The surface this binder covers is a patch of helices and loops on a DUF3368 domain-containing protein from Cytophagales. One side is rich in basic side chains, the other carries glutamates, and a few aliphatic residues lie among them. Every structure here is modelled, and every verdict on binding is a prediction from those models, not a measurement.

The target sequence is: MISATPDNLVISDTSCLVLLTNIDELDLLRRCYDRILITPEVATEYGIPLPEWIEIRSPSDRNMQQVLLETLDLGEATALSLAWELRHYTVIIDDLKARKAGIRMGLRVTGTIGVIVRAKQKGILTQATPILAKVQQTNFRVSDNVIAEAIREAGE

The starting design, a 94-residue helical minibinder, is: SEEDIRRRIEDLLEEAEERAGRPSDEPEPEEAAEEILAIEEKLYNGDLRKALEKFLRYAERQAEAARSSDDSDPAAERAYRELAYLVRRLLSLL

Predicted complex (target, then binder):
Amino acid sequence: MISATPDNLVISDTSCLVLLTNIDELDLLRRCYDRILITPEVATEYGIPLPEWIEIRSPSDRNMQQVLLETLDLGEATALSLAWELRHYTVIIDDLKARKAGIRMGLRVTGTIGVIVRAKQKGILTQATPILAKVQQTNFRVSDNVIAEAIREAGE
Amino acid sequence: SEEDIRRRIEDLLEEAEERAGRPSDEPEPEEAAEEILAIEEKLYNGDLRKALEKFLRYAERQAEAARSSDDSDPAAERAYRELAYLVRRLLSLL
Repeated sequence: MISATPDNLVISDTSCLVLLTNIDELDLLRRCYDRILITPEVATEYGIPLPEWIEIRSPSDRNMQQVLLETLDLGEATALSLAWELRHYTVIIDDLKARKAGIRMGLRVTGTIGVIVRAKQKGILTQATPILAKVQQTNFRVSDNVIAEAIREAGE
Repeated sequence: SEEDIRRRIEDLLEEAEERAGRPSDEPEPEEAAEEILAIEEKLYNGDLRKALEKFLRYAERQAEAARSSDDSDPAAERAYRELAYLVRRLLSLL
């Protein structure tokens, strides 16, 4: 996680893939994590051919997915459902409702900003600040205080 | 104990969420809601000291905003400074 354990197993949602692709930093996922899973629904939403190091896996429990669909988007609901079944994984998710749902479910949750901070903490990035500046030039919604906290967490 | 500190942090986070005007289920997130969730993420991930450090910075920023805004709010400033005090007390127990 950002400050402690070398637990390197993640399930990603669409927003993380799209943002990292848009800033030409998708490889950070491979460099930070040992296994990166997405659901078929997330793969469809992403809509771009996937690198071979992203694995596709479906959740098997449709009941959890149906409950989550009442308030969350399809990709988010399936990503959280998969994380519910694979509890040693961290789910990367950015929508506040979906992040709150994951926390309330007892899941390990991080956002795409957290991935960037982790990359700096692992020495994969020399500096997080230039990458966070690229994020701010996209349509990705993130507050200035969250960026400031990310820079602080990165030791910058 | 560490369990007692964790439970106390959870109680204080609920109070902070209520004071921030309640994050809603609406599509536009509030800045305060994002910050509170970031604190919760550290707490849930077992990084108790980091959660408290983020919480302290949040409380201090909110107190200063309440003091220095165009529509200053002394009652809110006092509440957030009391929150910062309680968070500092919890940090000292670690």

We begin with this as the current lead, although the model cannot place it confidently on the target.

Under E26P, the interface is predicted to become weaker. Proline removes a charge and stiffens a binder loop, but neither version docks convincingly, so there are no contacts to interpret.

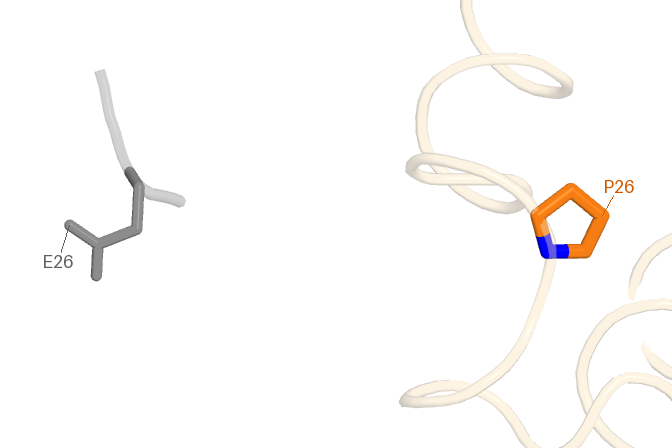
E26P, with the old binder laid onto the new pose and no target residue near enough to draw; close-ups show old side chains in gray, new ones in orange and target residues in blue. Only one of the repeated predictions is pictured each time, with dashes for its possible hydrogen bonds; the text counts only contacts that most of the models share.

The E17Q variant shows reduced binding in the model. Trading this acid on the binder's first helix for its amide leaves the placement just as uncertain.

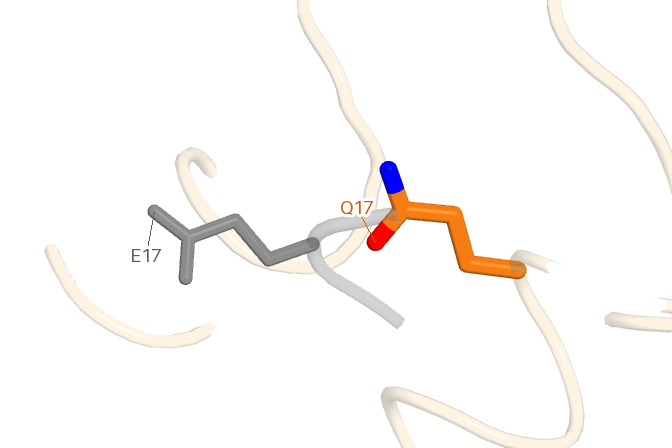
E17Q, with the old binder superimposed on the new pose and no target residue within range.

According to the prediction, E31R+E41D binds worse than the current lead. The binder's second helix gets a charge reversal and a shortened acid, and without a reliable pose I cannot blame either one.

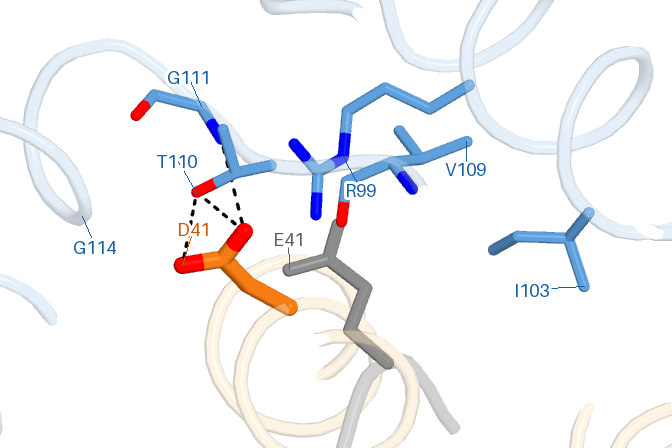
E41D with target Arg99, Ile103, Val109, Thr110, Gly111 and Gly114.

With D25E included, the binder is expected to underperform the current lead. The loop acid gains a methylene and keeps its charge, and the docking remains unresolved.

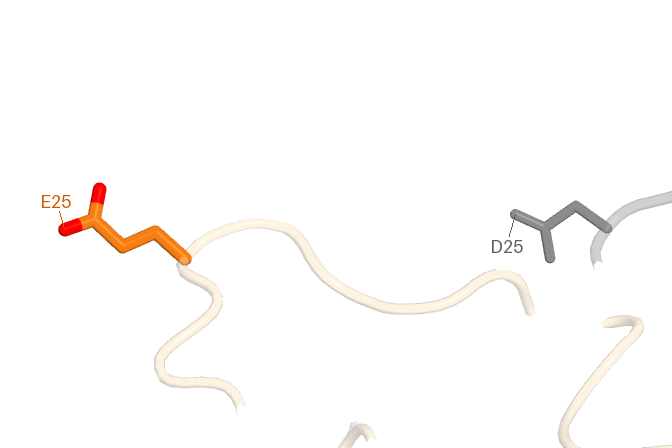
D25E, with the old binder laid onto the new pose and no target residue close enough to show.

Introduce D47H and you get a predicted decline in binding. This removes an acid from the loop before the binder's third helix, again with no trustworthy complex to explain the result.

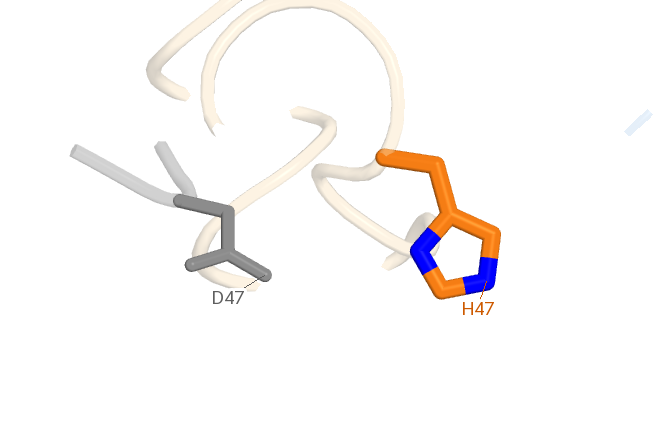
D47H, with the old binder overlaid on the new pose and no target residue nearby to draw.

Under K50L, the modelled interface becomes stronger, and this design takes over as the current lead. A credible pose now appears, with Leu50 on the binder's third helix grazing target Glu153. So light a contact hardly explains the gain; leucine may instead help the binder's own helices settle.

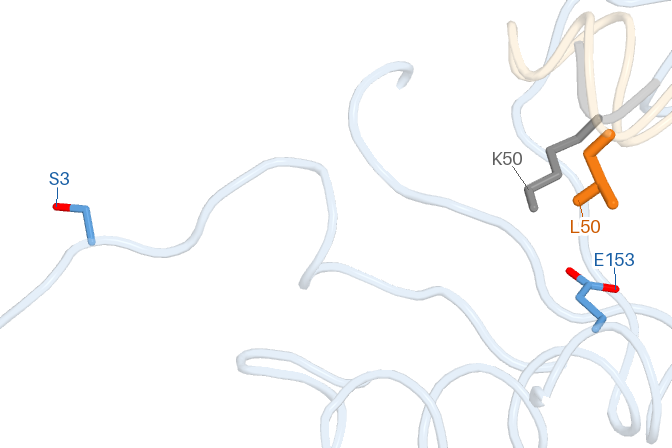
K50L with target Ser3 and Glu153.

The E34Q variant shows sharply reduced predicted binding. Glu34, on the binder's second helix, packs against target Leu96 and Val146 and hydrogen-bonds to both the backbone and side chain of Ser143. With glutamine the pose becomes unreliable, which suggests that this lead depends on the carboxylate's hydrogen bonds.

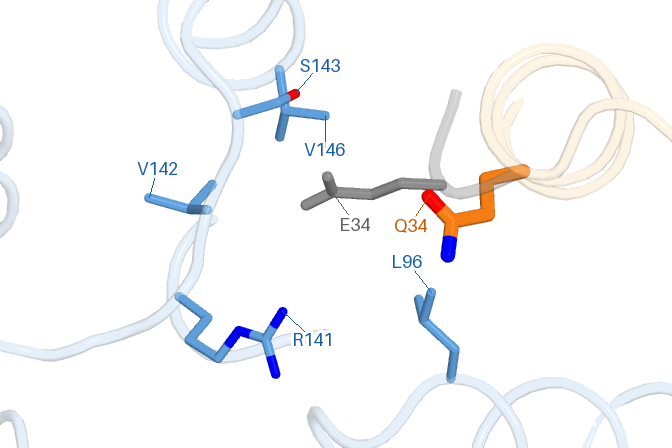
E34Q, with the variant laid onto the earlier pose, beside target Leu96, Arg141, Val142, Ser143 and Val146.

S24Y+E31S is predicted to bind far worse than the current lead. Binder Ser24 sits in a loop without lasting target contact, whereas Glu31 rests on target Ser143 and hydrogen-bonds to Asn145. The variant has no dependable pose. Serine may be too short to make those contacts, though the bulky tyrosine could also be responsible.

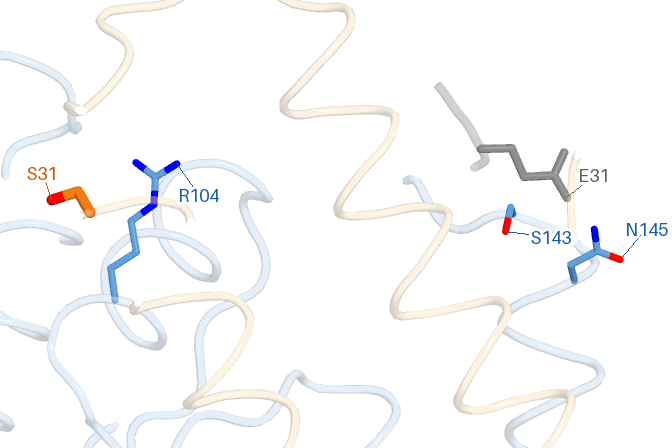
E31S, with the variant laid onto the earlier pose, beside target Arg104, Ser143 and Asn145.

Carrying E40F+K42H, the binder is expected to fall behind the current lead. On its second helix, Glu40 gives up a salt bridge to target Lys100 for phenylalanine packing on Ile103, and Lys42's salt bridge to target Glu153 becomes a histidine hydrogen bond. Binder Glu41 also gains packing on target Val109, but the new contacts apparently do not repay the lost charge pairs.

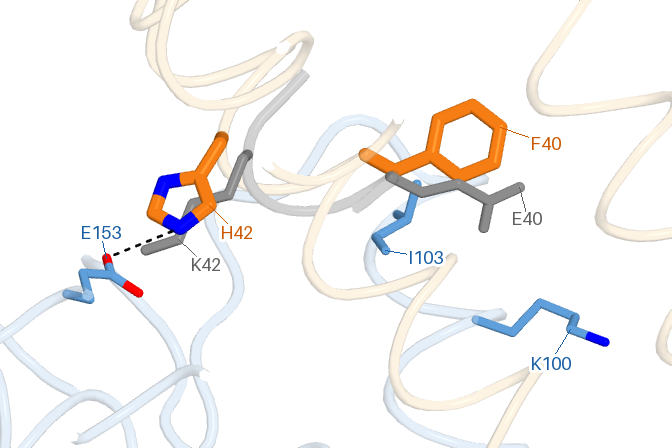
K42H and E40F with target Lys100, Ile103 and Glu153.

Introduce K54T and predicted binding improves, giving a new lead. Lys54, on the binder's third helix, forms salt bridges with target Glu149 and Glu153; threonine simply packs against Glu149, while binder Glu34 picks up target Val142. Exposed salt bridges can be worth little, and a compact side chain may let the helices seat more closely.

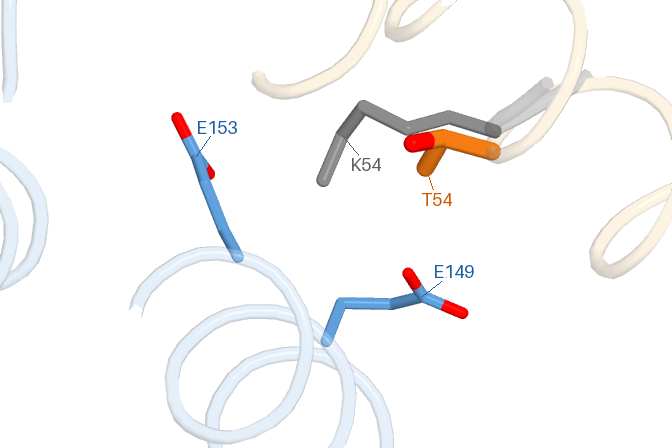
K54T with target Glu149 and Glu153.

Under L50Y, the computed interface weakens. Binder Leu50 by now packs against target Glu153, and tyrosine keeps that contact while adding a hydrogen bond to its backbone. The contacts alone do not account for the loss, though the ring may be an awkward fit.

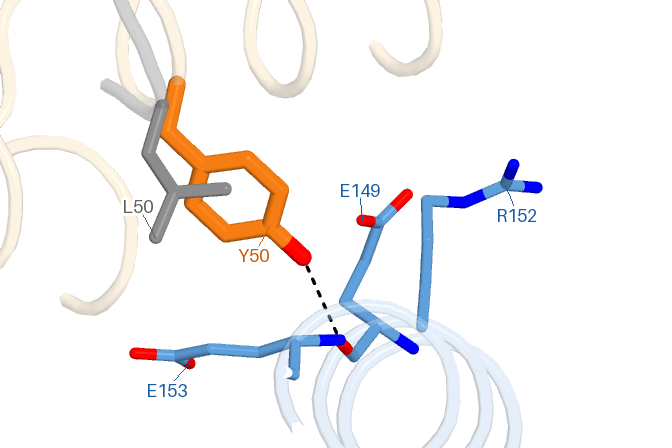
L50Y with target Glu149, Arg152 and Glu153.

The K42V+R57N variant shows greatly reduced binding in the model. Binder Lys42 pairs with target Glu153, and Arg57, on the third helix, pairs with target Glu149 and lies against Arg152 despite their like charges. With both cations gone, no convincing pose remains. Presumably this acidic stretch needs positive partners, but the two swaps cannot be separated here.

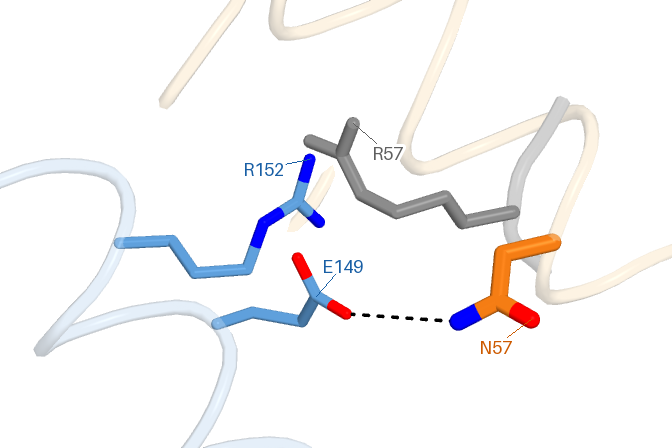
R57N with target Glu149 and Arg152.

According to the prediction, E31D+Y44Q binds better than the current lead, which it replaces. Both swaps are on the binder's second helix. Asp31 rests on target Ser143 as the glutamate did, while position 44 exchanges ring packing on target Ile103 for hydrogen bonds to the backbone of Gly106 and Leu107. An amide plausibly suits an exposed loop backbone, although neither swap is tested alone.

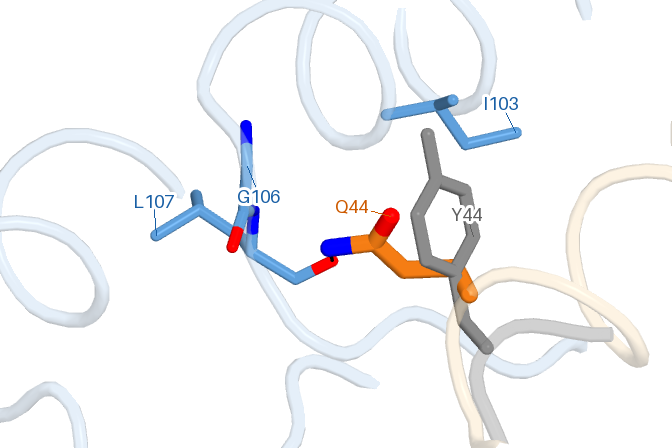
Y44Q with target Ile103, Gly106 and Leu107.

As long as R57A is included, the binder is expected to trail the current lead badly. Alanine only brushes target Glu149, losing the arginine's salt bridge and its packing on Arg152. Binder Arg61 also loses its bridge to Glu149, and a new hydrogen bond from Thr54 to that glutamate seems poor compensation. This single swap argues that Arg57 matters in its own right.

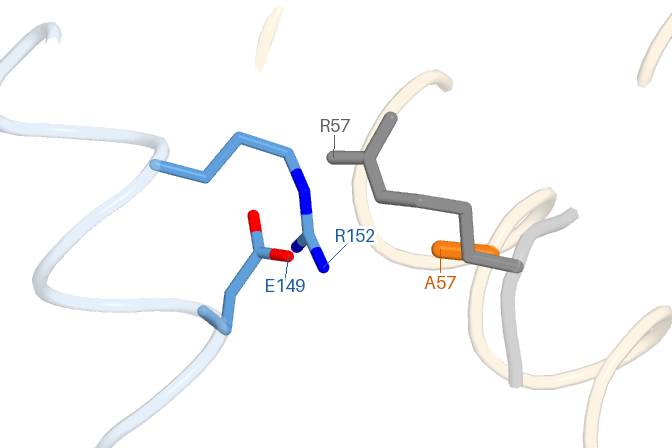
R57A with target Glu149 and Arg152.

Introduce E34Q on the present background and predicted binding improves, so it joins the lead. Glutamine keeps the packing on target Leu96 and Val142 and the bond to the Ser143 backbone, loses Val146, and adds a bond to the backbone of Arg141. Unlike a carboxylate, an amide can donate to a carbonyl.

The neighbours adjust too. Binder Glu35 bonds to target Ser143, Leu37 packs on Arg99, and Glu41 leaves Ile103 and Val109 to bond with Thr110, while Gln44 lets go of Gly106. The same swap fared very badly before K54T, E31D and Y44Q, so its value seems to depend on how the helix is already seated.

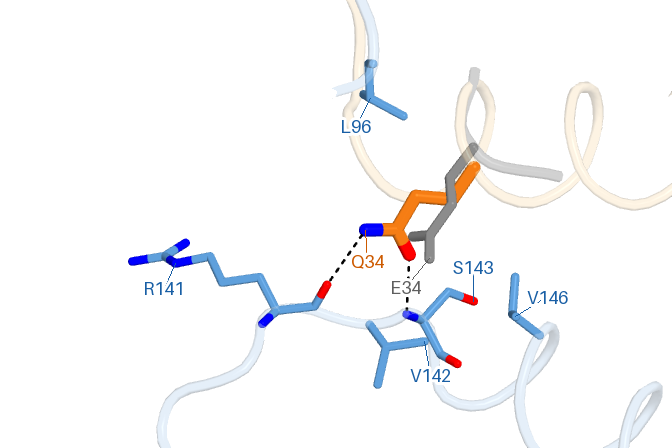
E34Q with target Leu96, Arg141, Val142, Ser143 and Val146.

Under E17Y+P29R, the interface is predicted to strengthen, and both swaps are carried forward. On the binder's first helix, Tyr17 packs against target Lys100 where the glutamate made a salt bridge. Binder Glu14 takes over that pairing and, along with Glu18, also bridges to target Arg104. Position 29 makes no lasting target contact either way, but replacing a proline could alter the start of the second helix, so the credit stays shared.

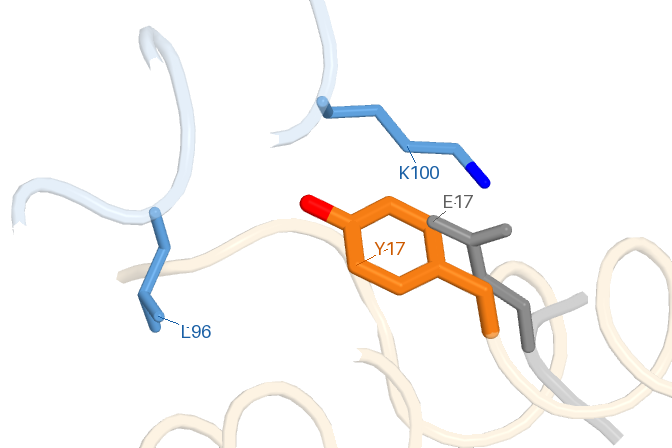
E17Y with target Leu96 and Lys100.

The L37V+R89E variant shows essentially unchanged predicted binding, and the current lead stays. Valine on the binder's second helix retains leucine's packing on target Leu96 and Arg99 and also touches Lys100. Position 89, on the fourth helix, has no steady target contact with either charge. Both swaps appear tolerated, unless their effects cancel.

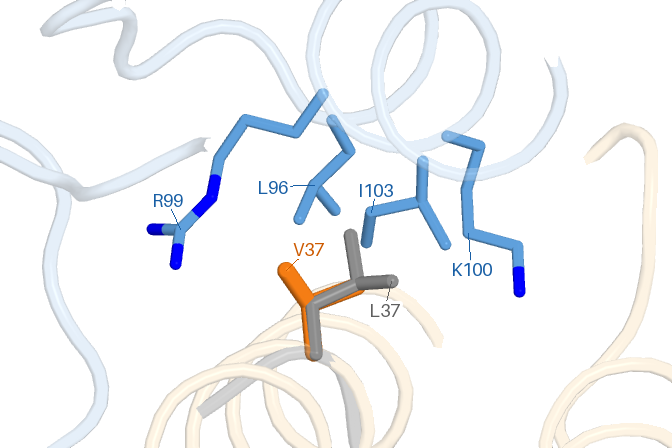
L37V with target Leu96, Arg99, Lys100 and Ile103.

According to the prediction, E35P binds far worse than the current lead. Binder Glu35 hydrogen-bonds to target Ser143 and Asn145 and packs on Asn145 and Val146. Proline keeps none of this and probably distorts the second helix. The binder seems to shift, losing the Glu14 and Glu18 bridges to target Lys100 and Arg104, respectively, and Asp31's contact with Ser143. New contacts with target Leu96, Lys97 and Lys100 do not make up for it.

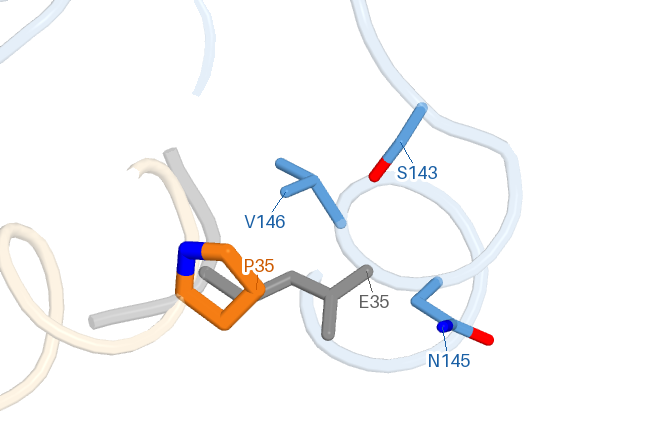
E35P with target Ser143, Asn145 and Val146.

The best design therefore carries E17Y+P29R+E31D+E34Q+Y44Q+K50L+K54T. It is predicted to bind far better than the start, with a confidently modelled interface.

Its sequence is: SEEDIRRRIEDLLEEAYERAGRPSDEPEREDAAQEILAIEEKLQNGDLRLALETFLRYAERQAEAARSSDDSDPAAERAYRELAYLVRRLLSLL

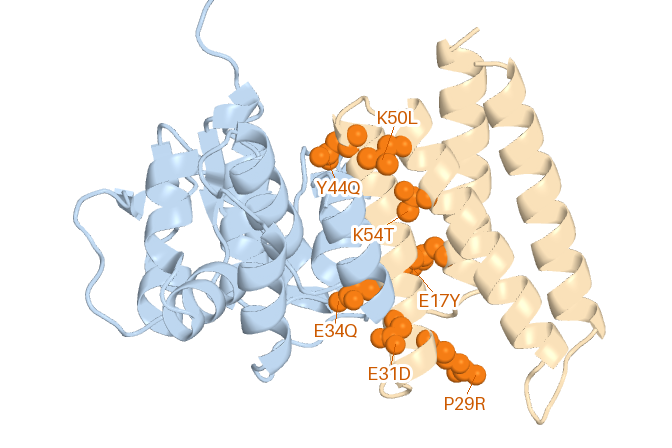
The whole final complex, with the target in pale blue, the binder in pale orange and side chains that differ from the start as orange spheres.

The predictions favor a binder that matches each side of this patch with opposite charge. Acids at binder positions 14, 18, 40 and 41 meet the target's Arg99, Lys100 and Arg104, with Tyr17 lying against Lys100. Cations at binder positions 42, 57 and 61 meet target Glu149 and Glu153, and the evidence is clearest for Arg57. Beside them, binder positions 50 and 54 do better with leucine and threonine than with lysine, so not every possible salt bridge is worth making.

The binder's second helix carries the centre. The models favor an acid at 31 near target Arg141 and Ser143, glutamate at 35 for Ser143 and Asn145, and an aliphatic residue at 37 against Leu96 and Arg99. Glutamines at binder positions 34 and 44 reach the target's loop backbones, although Gln34 helps only in the later background. The predictions argue against proline at binder position 35, tyrosine at 50, cutting back Arg57, and giving up the charges at 40 and 42 together.